The target is a dinitrogenase iron-molybdenum cofactor biosynthesis domain-containing protein from Syntrophomonadaceae, possibly just one domain of it: MILALPKEGALICQHFGHCEEFALYNIDSGELKIIKSPGHIPGQLPKFLKEQGTNVVIAGGMGERAQILFDSEGIEVIVGIKGEIEEAIKKYLNNELQSTGAVCKEHEHAGDCHS

The binder we start from is a nanobody: EVQLVESGGGLVQPGGSLTLSCAASGSISNIAIMAWYRQAPGKKRELVAGILRNDGTYYMDSVKGRFTISRDNAKNSVYLQMNSLRAEDTAVYYCTALERIPRSGRYERYWGQGTLVTVSS

The two are predicted to dock like this:
Amino acid sequence: MILALPKEGALICQHFGHCEEFALYNIDSGELKIIKSPGHIPGQLPKFLKEQGTNVVIAGGMGERAQILFDSEGIEVIVGIKGEIEEAIKKYLNNELQSTGAVCKEHEHAGDCHS
Amino acid sequence: EVQLVESGGGLVQPGGSLTLSCAASGSISNIAIMAWYRQAPGKKRELVAGILRNDGTYYMDSVKGRFTISRDNAKNSVYLQMNSLRAEDTAVYYCTALERIPRSGRYERYWGQGTLVTVSS
Repeated sequence: MILALPKEGALICQHFGHCEEFALYNIDSGELKIIKSPGHIPGQLPKFLKEQGTNVVIAGGMGERAQILFDSEGIEVIVGIKGEIEEAIKKYLNNELQSTGAVCKEHEHAGDCHS
Repeated sequence: EVQLVESGGGLVQPGGSLTLSCAASGSISNIAIMAWYRQAPGKKRELVAGILRNDGTYYMDSVKGRFTISRDNAKNSVYLQMNSLRAEDTAVYYCTALERIPRSGRYERYWGQGTLVTVSS
């Protein structure tokens, strides 16, 4: 089971469409791999992460359109999450993560999704 | 480089208890997570419990309430207190550490050699 977290330094990136990296955590192996984002084209990210084997995305802000596209790929999305990558992983494994109301409207400028 | 040495495994009856220890040696400047995994015969390795640098802990559902992970930061050691042991807890238990490498943004994972826990009548 693989968790994907958009990453900015040690923190969950709050601008999903503009994150430079993703942390991919394999729960079964314990491996944490850092990969480069393919770019800021929101429609491409769900397919890209599906190809990486992603089951769950843990993110700060994410537009409603992107959330629908992840759902269509069978990827669970948890939004409104802040803090360090490792802390979010811990909270997920403890069943302590729940999506908050950080839902962004669909816009031509994906960088407008803030919490 | 980090070396991890587990100890405390053994044979115990159902309902019994064991404490596993894992000592880290070498230079450990940025360990993000220390954790225990286990592998039963014929099964894949699975997560048991983990502890963050800030002592935040997590547990798989199958061990919650029975197992307790803790650490001693001064000794770079992690412990797994296993209570109310069951036959399904029989496995080789592995200590592991996930280090965040400074400036690179990468992570390295280190594994111990494992310690056998057998729960049998």

The site has two sides. On the helical side, the nanobody's CDR1 and CDR2 loops meet target residues E86, E87, K90, L93 and N94. On the other, CDR3 lies against target strand residues G30, L32 and I34, while also reaching E86. Nearby, the binder's framework residue Y37 hydrogen-bonds to the target backbone at I27 and G30.

Every structure and every change in binding here is computed, and none is measured. Numbering runs sequentially along each chain, with no antibody scheme. Each round mutates the best binder so far, which we call the template.

Round one is G56Y/L98M. G56, in CDR2, grazes the target's K90, and L98, in CDR3, rests against its L32. The pair is predicted to weaken binding greatly. The variant cannot be placed reliably on the target, so we have no new contacts to explain why.

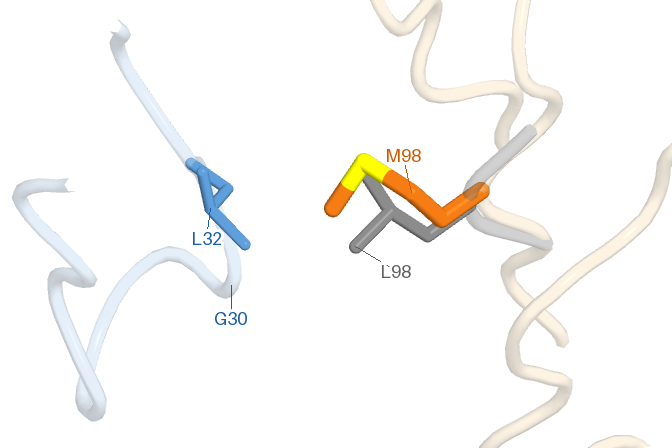
L98M overlaid on the template's pose, with the old side chain gray, the new one orange, and target residues G30 and L32 blue. Only one of the repeated predictions is pictured each time, with dashes for its possible hydrogen bonds; the description keeps to bonds found in a majority of the models.

Round two brings Y59Q/G105Y. In CDR2, the backbone of Y59 hydrogen-bonds to target N94, while G105 in CDR3 brushes target K7 and I34. This variant ranks far worse, and its pose is uncertain. Glutamine could still make a backbone bond, so the trouble may lie in losing one ring or adding the other.

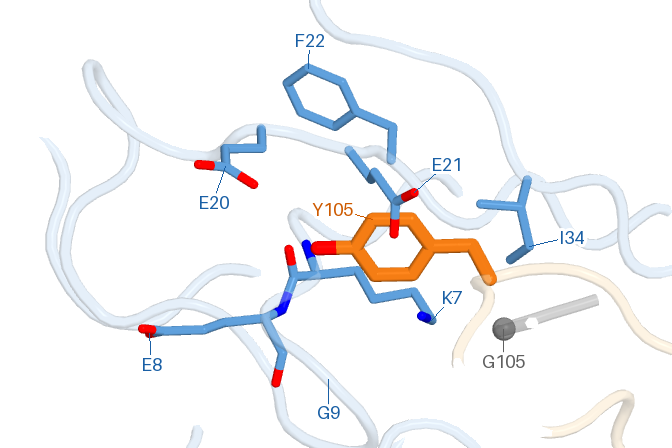
G105Y on the template's pose, near target K7, E21 and I34.

Next comes Y58L/G105W, changing the same glycine along with the CDR2 tyrosine that lies against target K90 and L93. It underperforms badly in silico, with no dependable pose. Leucine may cover the helix less well than a flat ring, or tryptophan may crowd the loop.

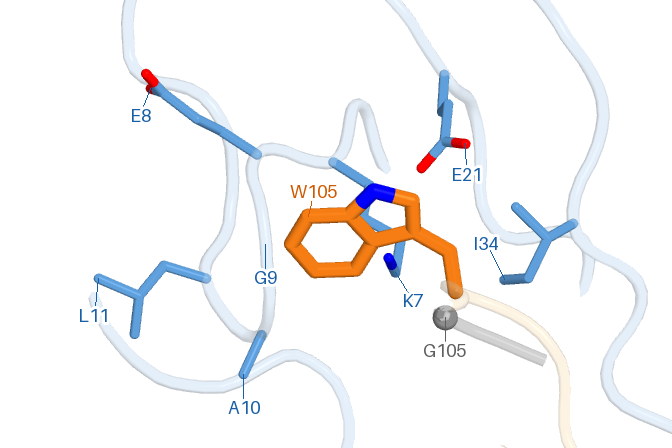
G105W on the template's pose, near target K7, G9 and I34.

In round four, T57I/Y58A alters two CDR2 neighbors: T57, whose backbone bonds to target N94, and Y58, against target K90 and L93. Predicted binding is much weaker, and no clear arrangement emerges. Alanine would remove most of the tyrosine's packing surface, a plausible cause that we cannot separate from T57I.

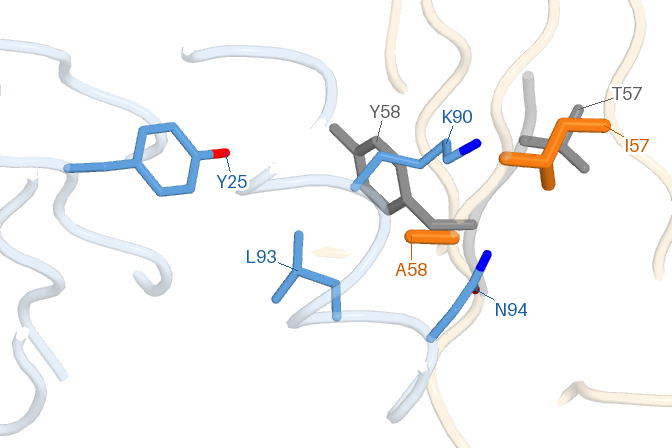
T57I/Y58A on the template's pose, beside target K90, L93 and N94.

Round five turns to CDR3 with G105F/Y107F. G105 only skims the target, whereas Y107 contacts target L32, I34 and E86 and hydrogen-bonds to that glutamate. The result ranks far worse and lacks a trustworthy pose. Phenylalanine has no hydroxyl for that bond, though the ring at 105 could equally be responsible.

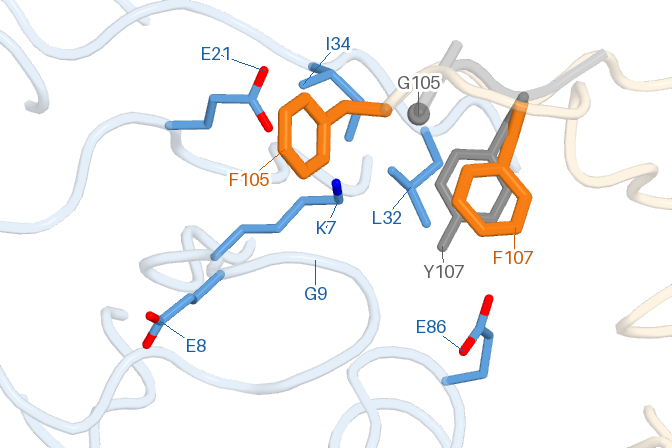
G105F/Y107F on the template's pose, with target K7, L32, I34 and E86.

Round six is L98W/R100K. L98 sits against target L32, and R100, also in CDR3, forms a salt bridge with target E86. These mutations are predicted to weaken binding sharply, leaving the pose unresolved. Lysine keeps the charge, so its shorter reach or the bulk of tryptophan may be at fault.

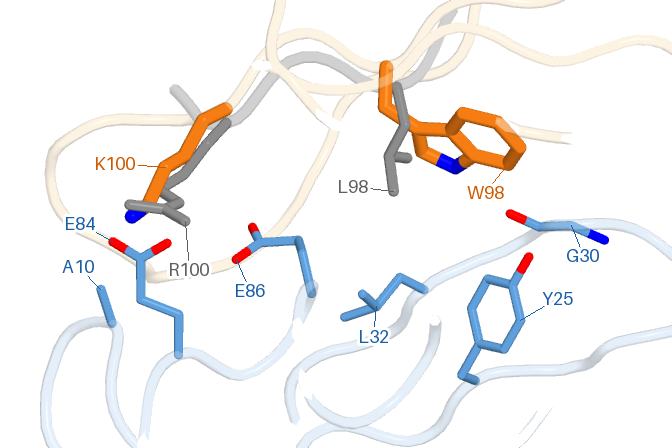
L98W/R100K on the template's pose, with target L32 and E86.

With R100D/G105S, we again change the arginine paired with target E86 and the glycine beside target K7. The variant heavily underperforms in silico and finds no convincing placement. Aspartate would put like charges together, and even serine may restrict a backbone shape that glycine allows.

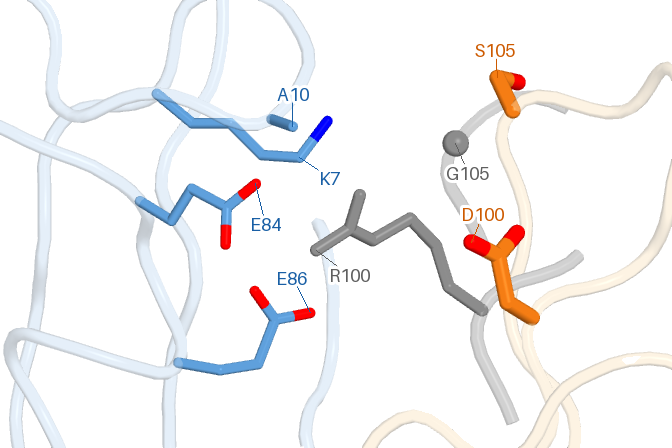
R100D/G105S on the template's pose, with target K7, A10, E84 and E86.

Round eight, L52R/T57S, is in CDR2. L52 nestles among target E86, E87 and K90, and T57 makes its backbone bond to target N94. The ranking is far worse, with no reliable complex to inspect. Charged side chains have hydrocarbon stems, and leucine may fit against these better than arginine does.

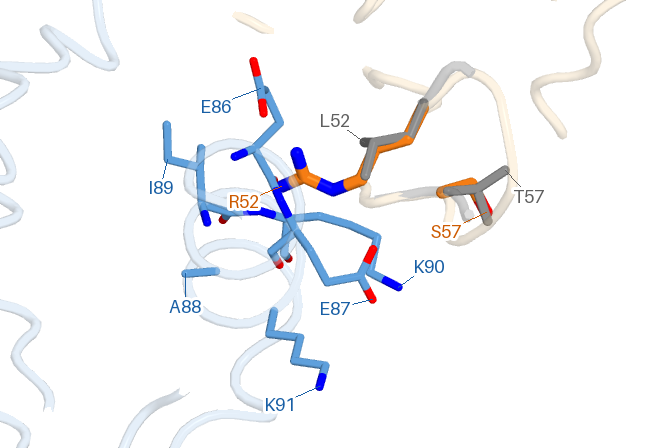
L52R/T57S on the template's pose, facing target E86, E87 and K90.

Round nine tries N54P/G56K. In CDR2, N54 hydrogen-bonds to target E87, and G56 lightly touches target K90. Binding is predicted to weaken greatly, and the pose is in doubt. Proline cannot donate that hydrogen bond, and lysine might be repelled by the target's K90.

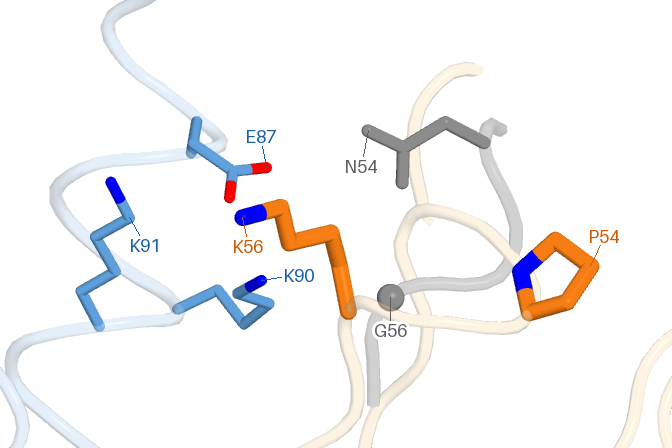
N54P/G56K on the template's pose, near target E87, K90 and K91.

N54S/G56S puts serine at those same positions, opposite target E87 and K90. It too ranks far worse, without a settled pose. Bulk is a less likely explanation here; perhaps serine falls short of the glutamate, or changes the turn.

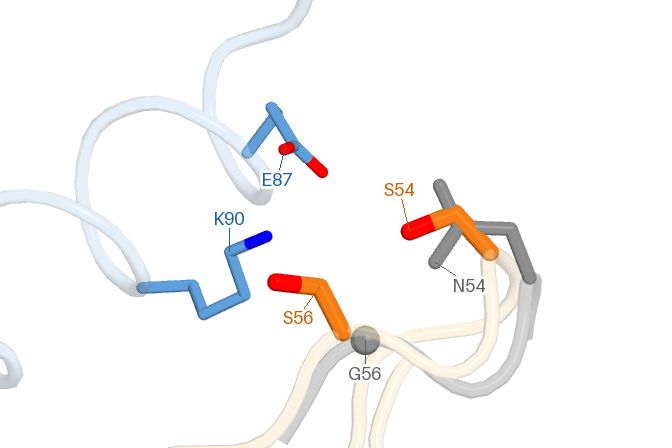
N54S/G56S on the template's pose, near target E87 and K90.

Round eleven is I33R/R109K. I33, in CDR1, leans on target E86, while R109, in CDR3, touches target G30 and bonds to its backbone. In silico, the pair underperforms by a wide margin. Without a credible pose, we can only note that offering arginine to the glutamate is not enough in this combination.

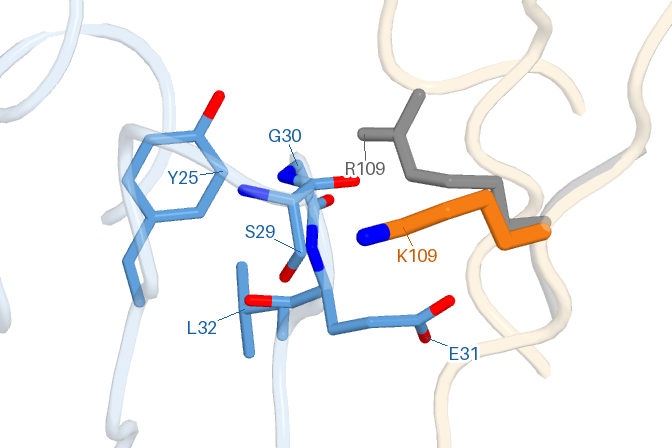
R109K on the template's pose, beside target G30, E31 and L32.

Round twelve, R100Y/R106D, replaces two CDR3 arginines, the first salt-bridged to target E86 and the second just brushing target I34. This variant ranks better and becomes the template. Y100 lies against the target loop at G9 and A10 and hydrogen-bonds to the A10 backbone, while D106 still hardly reaches I34.

Elsewhere, binder R53 takes up a salt bridge with target E86, the backbone of binder G105 bonds to target K7, and binder Y37 settles against target G30. Binder Y59 loses its bond to target N94, and binder Y107 its packing against target E86. The tyrosine's new foothold is the likelier source of the gain, but neither mutation is tested alone.

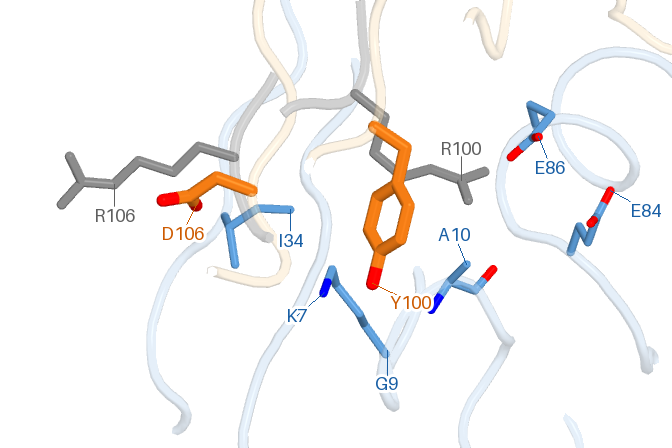
R100Y/R106D with target G9, A10, I34 and E86.

Round thirteen makes D106L/R109N on this template. D106 has only that glancing contact with target I34, and R109 touches target G30 and bonds to its backbone. The pair is predicted to strengthen binding greatly, and we carry both mutations forward with Y100.

L106 now packs against target I34, and N109 meets target E31 and hydrogen-bonds to the backbone of target L32. In the binder's framework, Y37 gains contact with target D28, and W111 with target S29. Leucine plausibly suits the hydrophobic isoleucine, while a short amide may let the strand sit closer, though we cannot divide the credit.

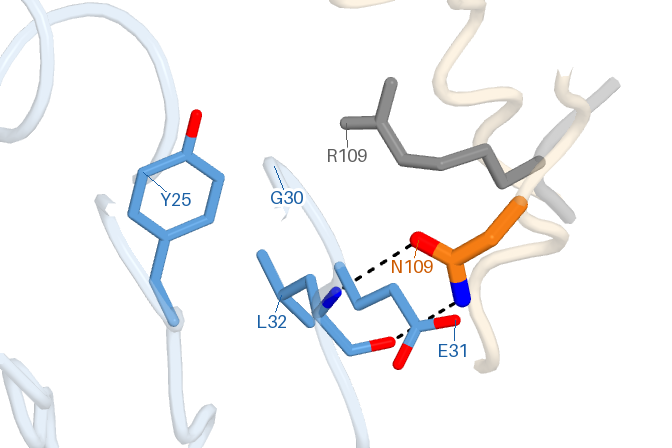
R109N beside target Y25, G30, E31 and L32.

Round fourteen is R53S/Y107L. In the current template, R53 of CDR2 has no consistent target contact, and Y107 spans target L32 and I34. The variant ranks far worse. L107 retains only the L32 contact, S53 hydrogen-bonds to target K90, and the nanobody shifts.

Binder R45, L47 and L52 find new contacts at target S29, D28 and N94, respectively, but binder I33 leaves target E86, and L52 leaves both E86 and E87. The ring at 107 may help hold the original orientation, although R53S could contribute to the shift.

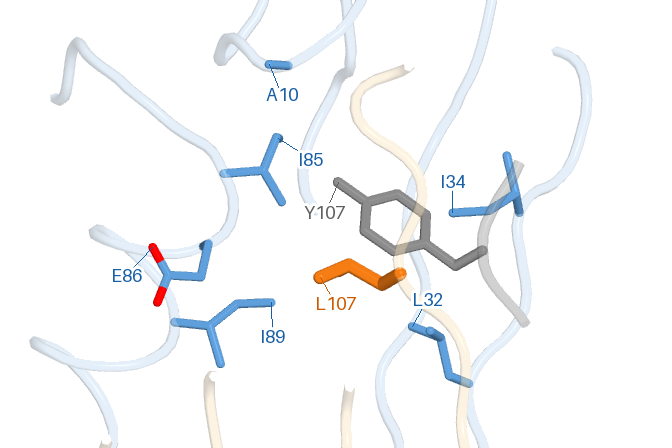
Y107L with target L32, I34 and E86.

In round fifteen, G56L/Y58A changes the glycine near target K90 and the tyrosine covering target K90 and L93. It underperforms severely in silico and yields no secure pose. Losing the ring is again a reasonable suspect, and again it comes with a second mutation.

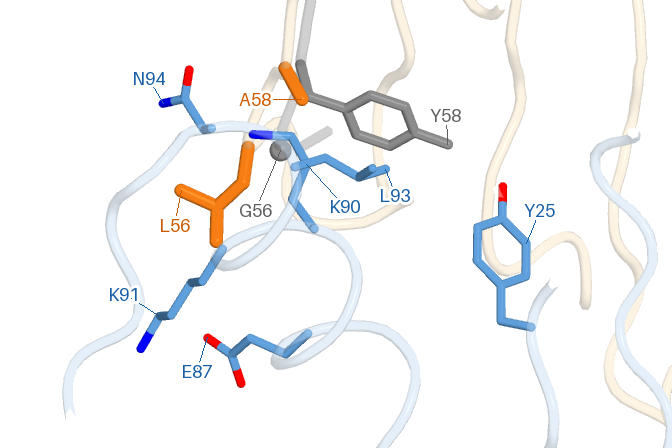
G56L/Y58A with target K90, L93 and N94.

Round sixteen tries G56E/T57G. G56 grazes target K90, and T57 bonds through its backbone to target N94. Predicted binding is essentially unchanged, so the template stays. E56 lies against that lysine and forms a salt bridge with it, and G57 keeps the backbone bond.

Binder W111 adds a hydrogen bond to the target's S29 backbone. However, binder N54 and N109 lose their bonds to target E87 and L32, and binder Y100 loses contact with target G9. The gains and losses may simply cancel.

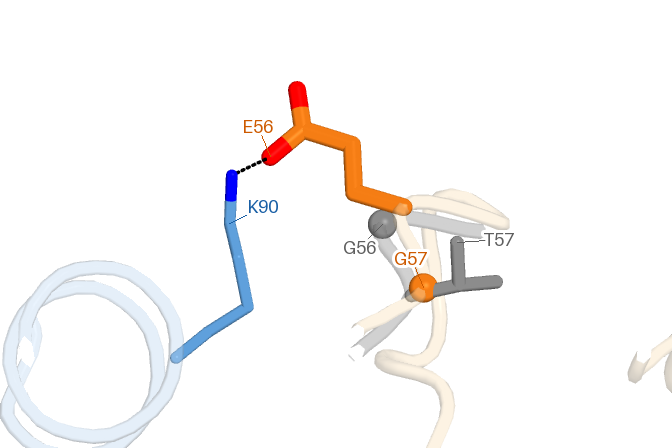
G56E/T57G beside target K90.

Round seventeen is Y59G/L106Y. Y59 now scarcely touches target N94, and L106 rests on target I34. The variant ranks about the same and is not kept. G59 remains marginal and Y106 keeps the I34 contact, suggesting that either leucine or a ring can cover that spot.

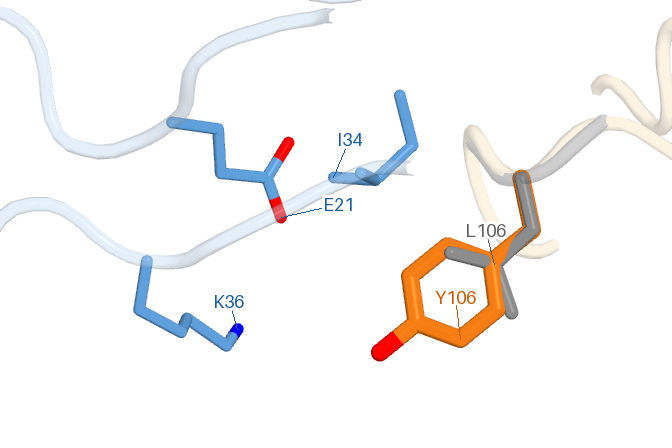
L106Y with target E21, I34 and K36.

The best design overall comes from round thirteen. It carries R100Y/R106L/R109N, all in CDR3, and ranks far better than the start, with a confidently predicted interface.

Its sequence is: EVQLVESGGGLVQPGGSLTLSCAASGSISNIAIMAWYRQAPGKKRELVAGILRNDGTYYMDSVKGRFTISRDNAKNSVYLQMNSLRAEDTAVYYCTALEYIPRSGLYENYWGQGTLVTVSS

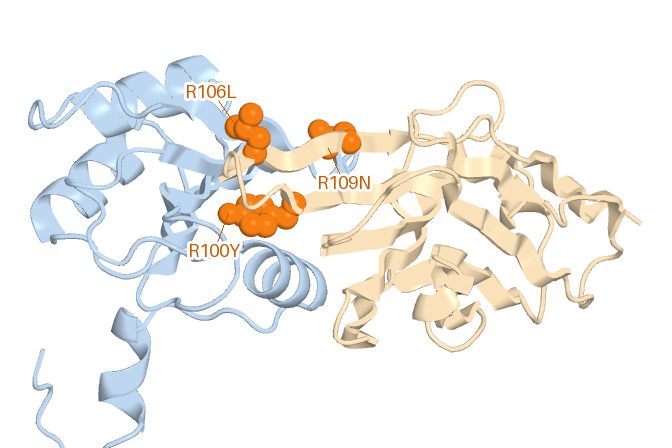
The whole final complex, with the target pale blue, the binder pale orange, and the side chains of R100Y/R106L/R109N as orange spheres.

So what does this target want from a binder? Along its strand and neighboring loop, the predictions favor uncharged side chains that pack closely or bond to backbone. That means tyrosine at binder position 100 for target G9 and A10, leucine or tyrosine at 106 for target I34, and asparagine at 109 for the target's L32 backbone. They also favor keeping binder L98 and Y107 over target L32, and framework Y37 and W111 around target S29.

On the helical side, the favored binder keeps small or aliphatic A32, I33 and L52 against target E86, the amide of N54 for target E87, and the ring of Y58 across target K90 and L93. Binder position 57 contributes through its backbone, and the ring at 59 appears dispensable in the best design.

The cautions are tentative, because every mutation comes paired with another. The predictions argue against shrinking binder Y58 or Y107, replacing binder G105, or putting arginine at 33 or 52 just because the target has glutamates nearby. Even on this charged surface, they mostly favor close packing and well-placed hydrogen bonds.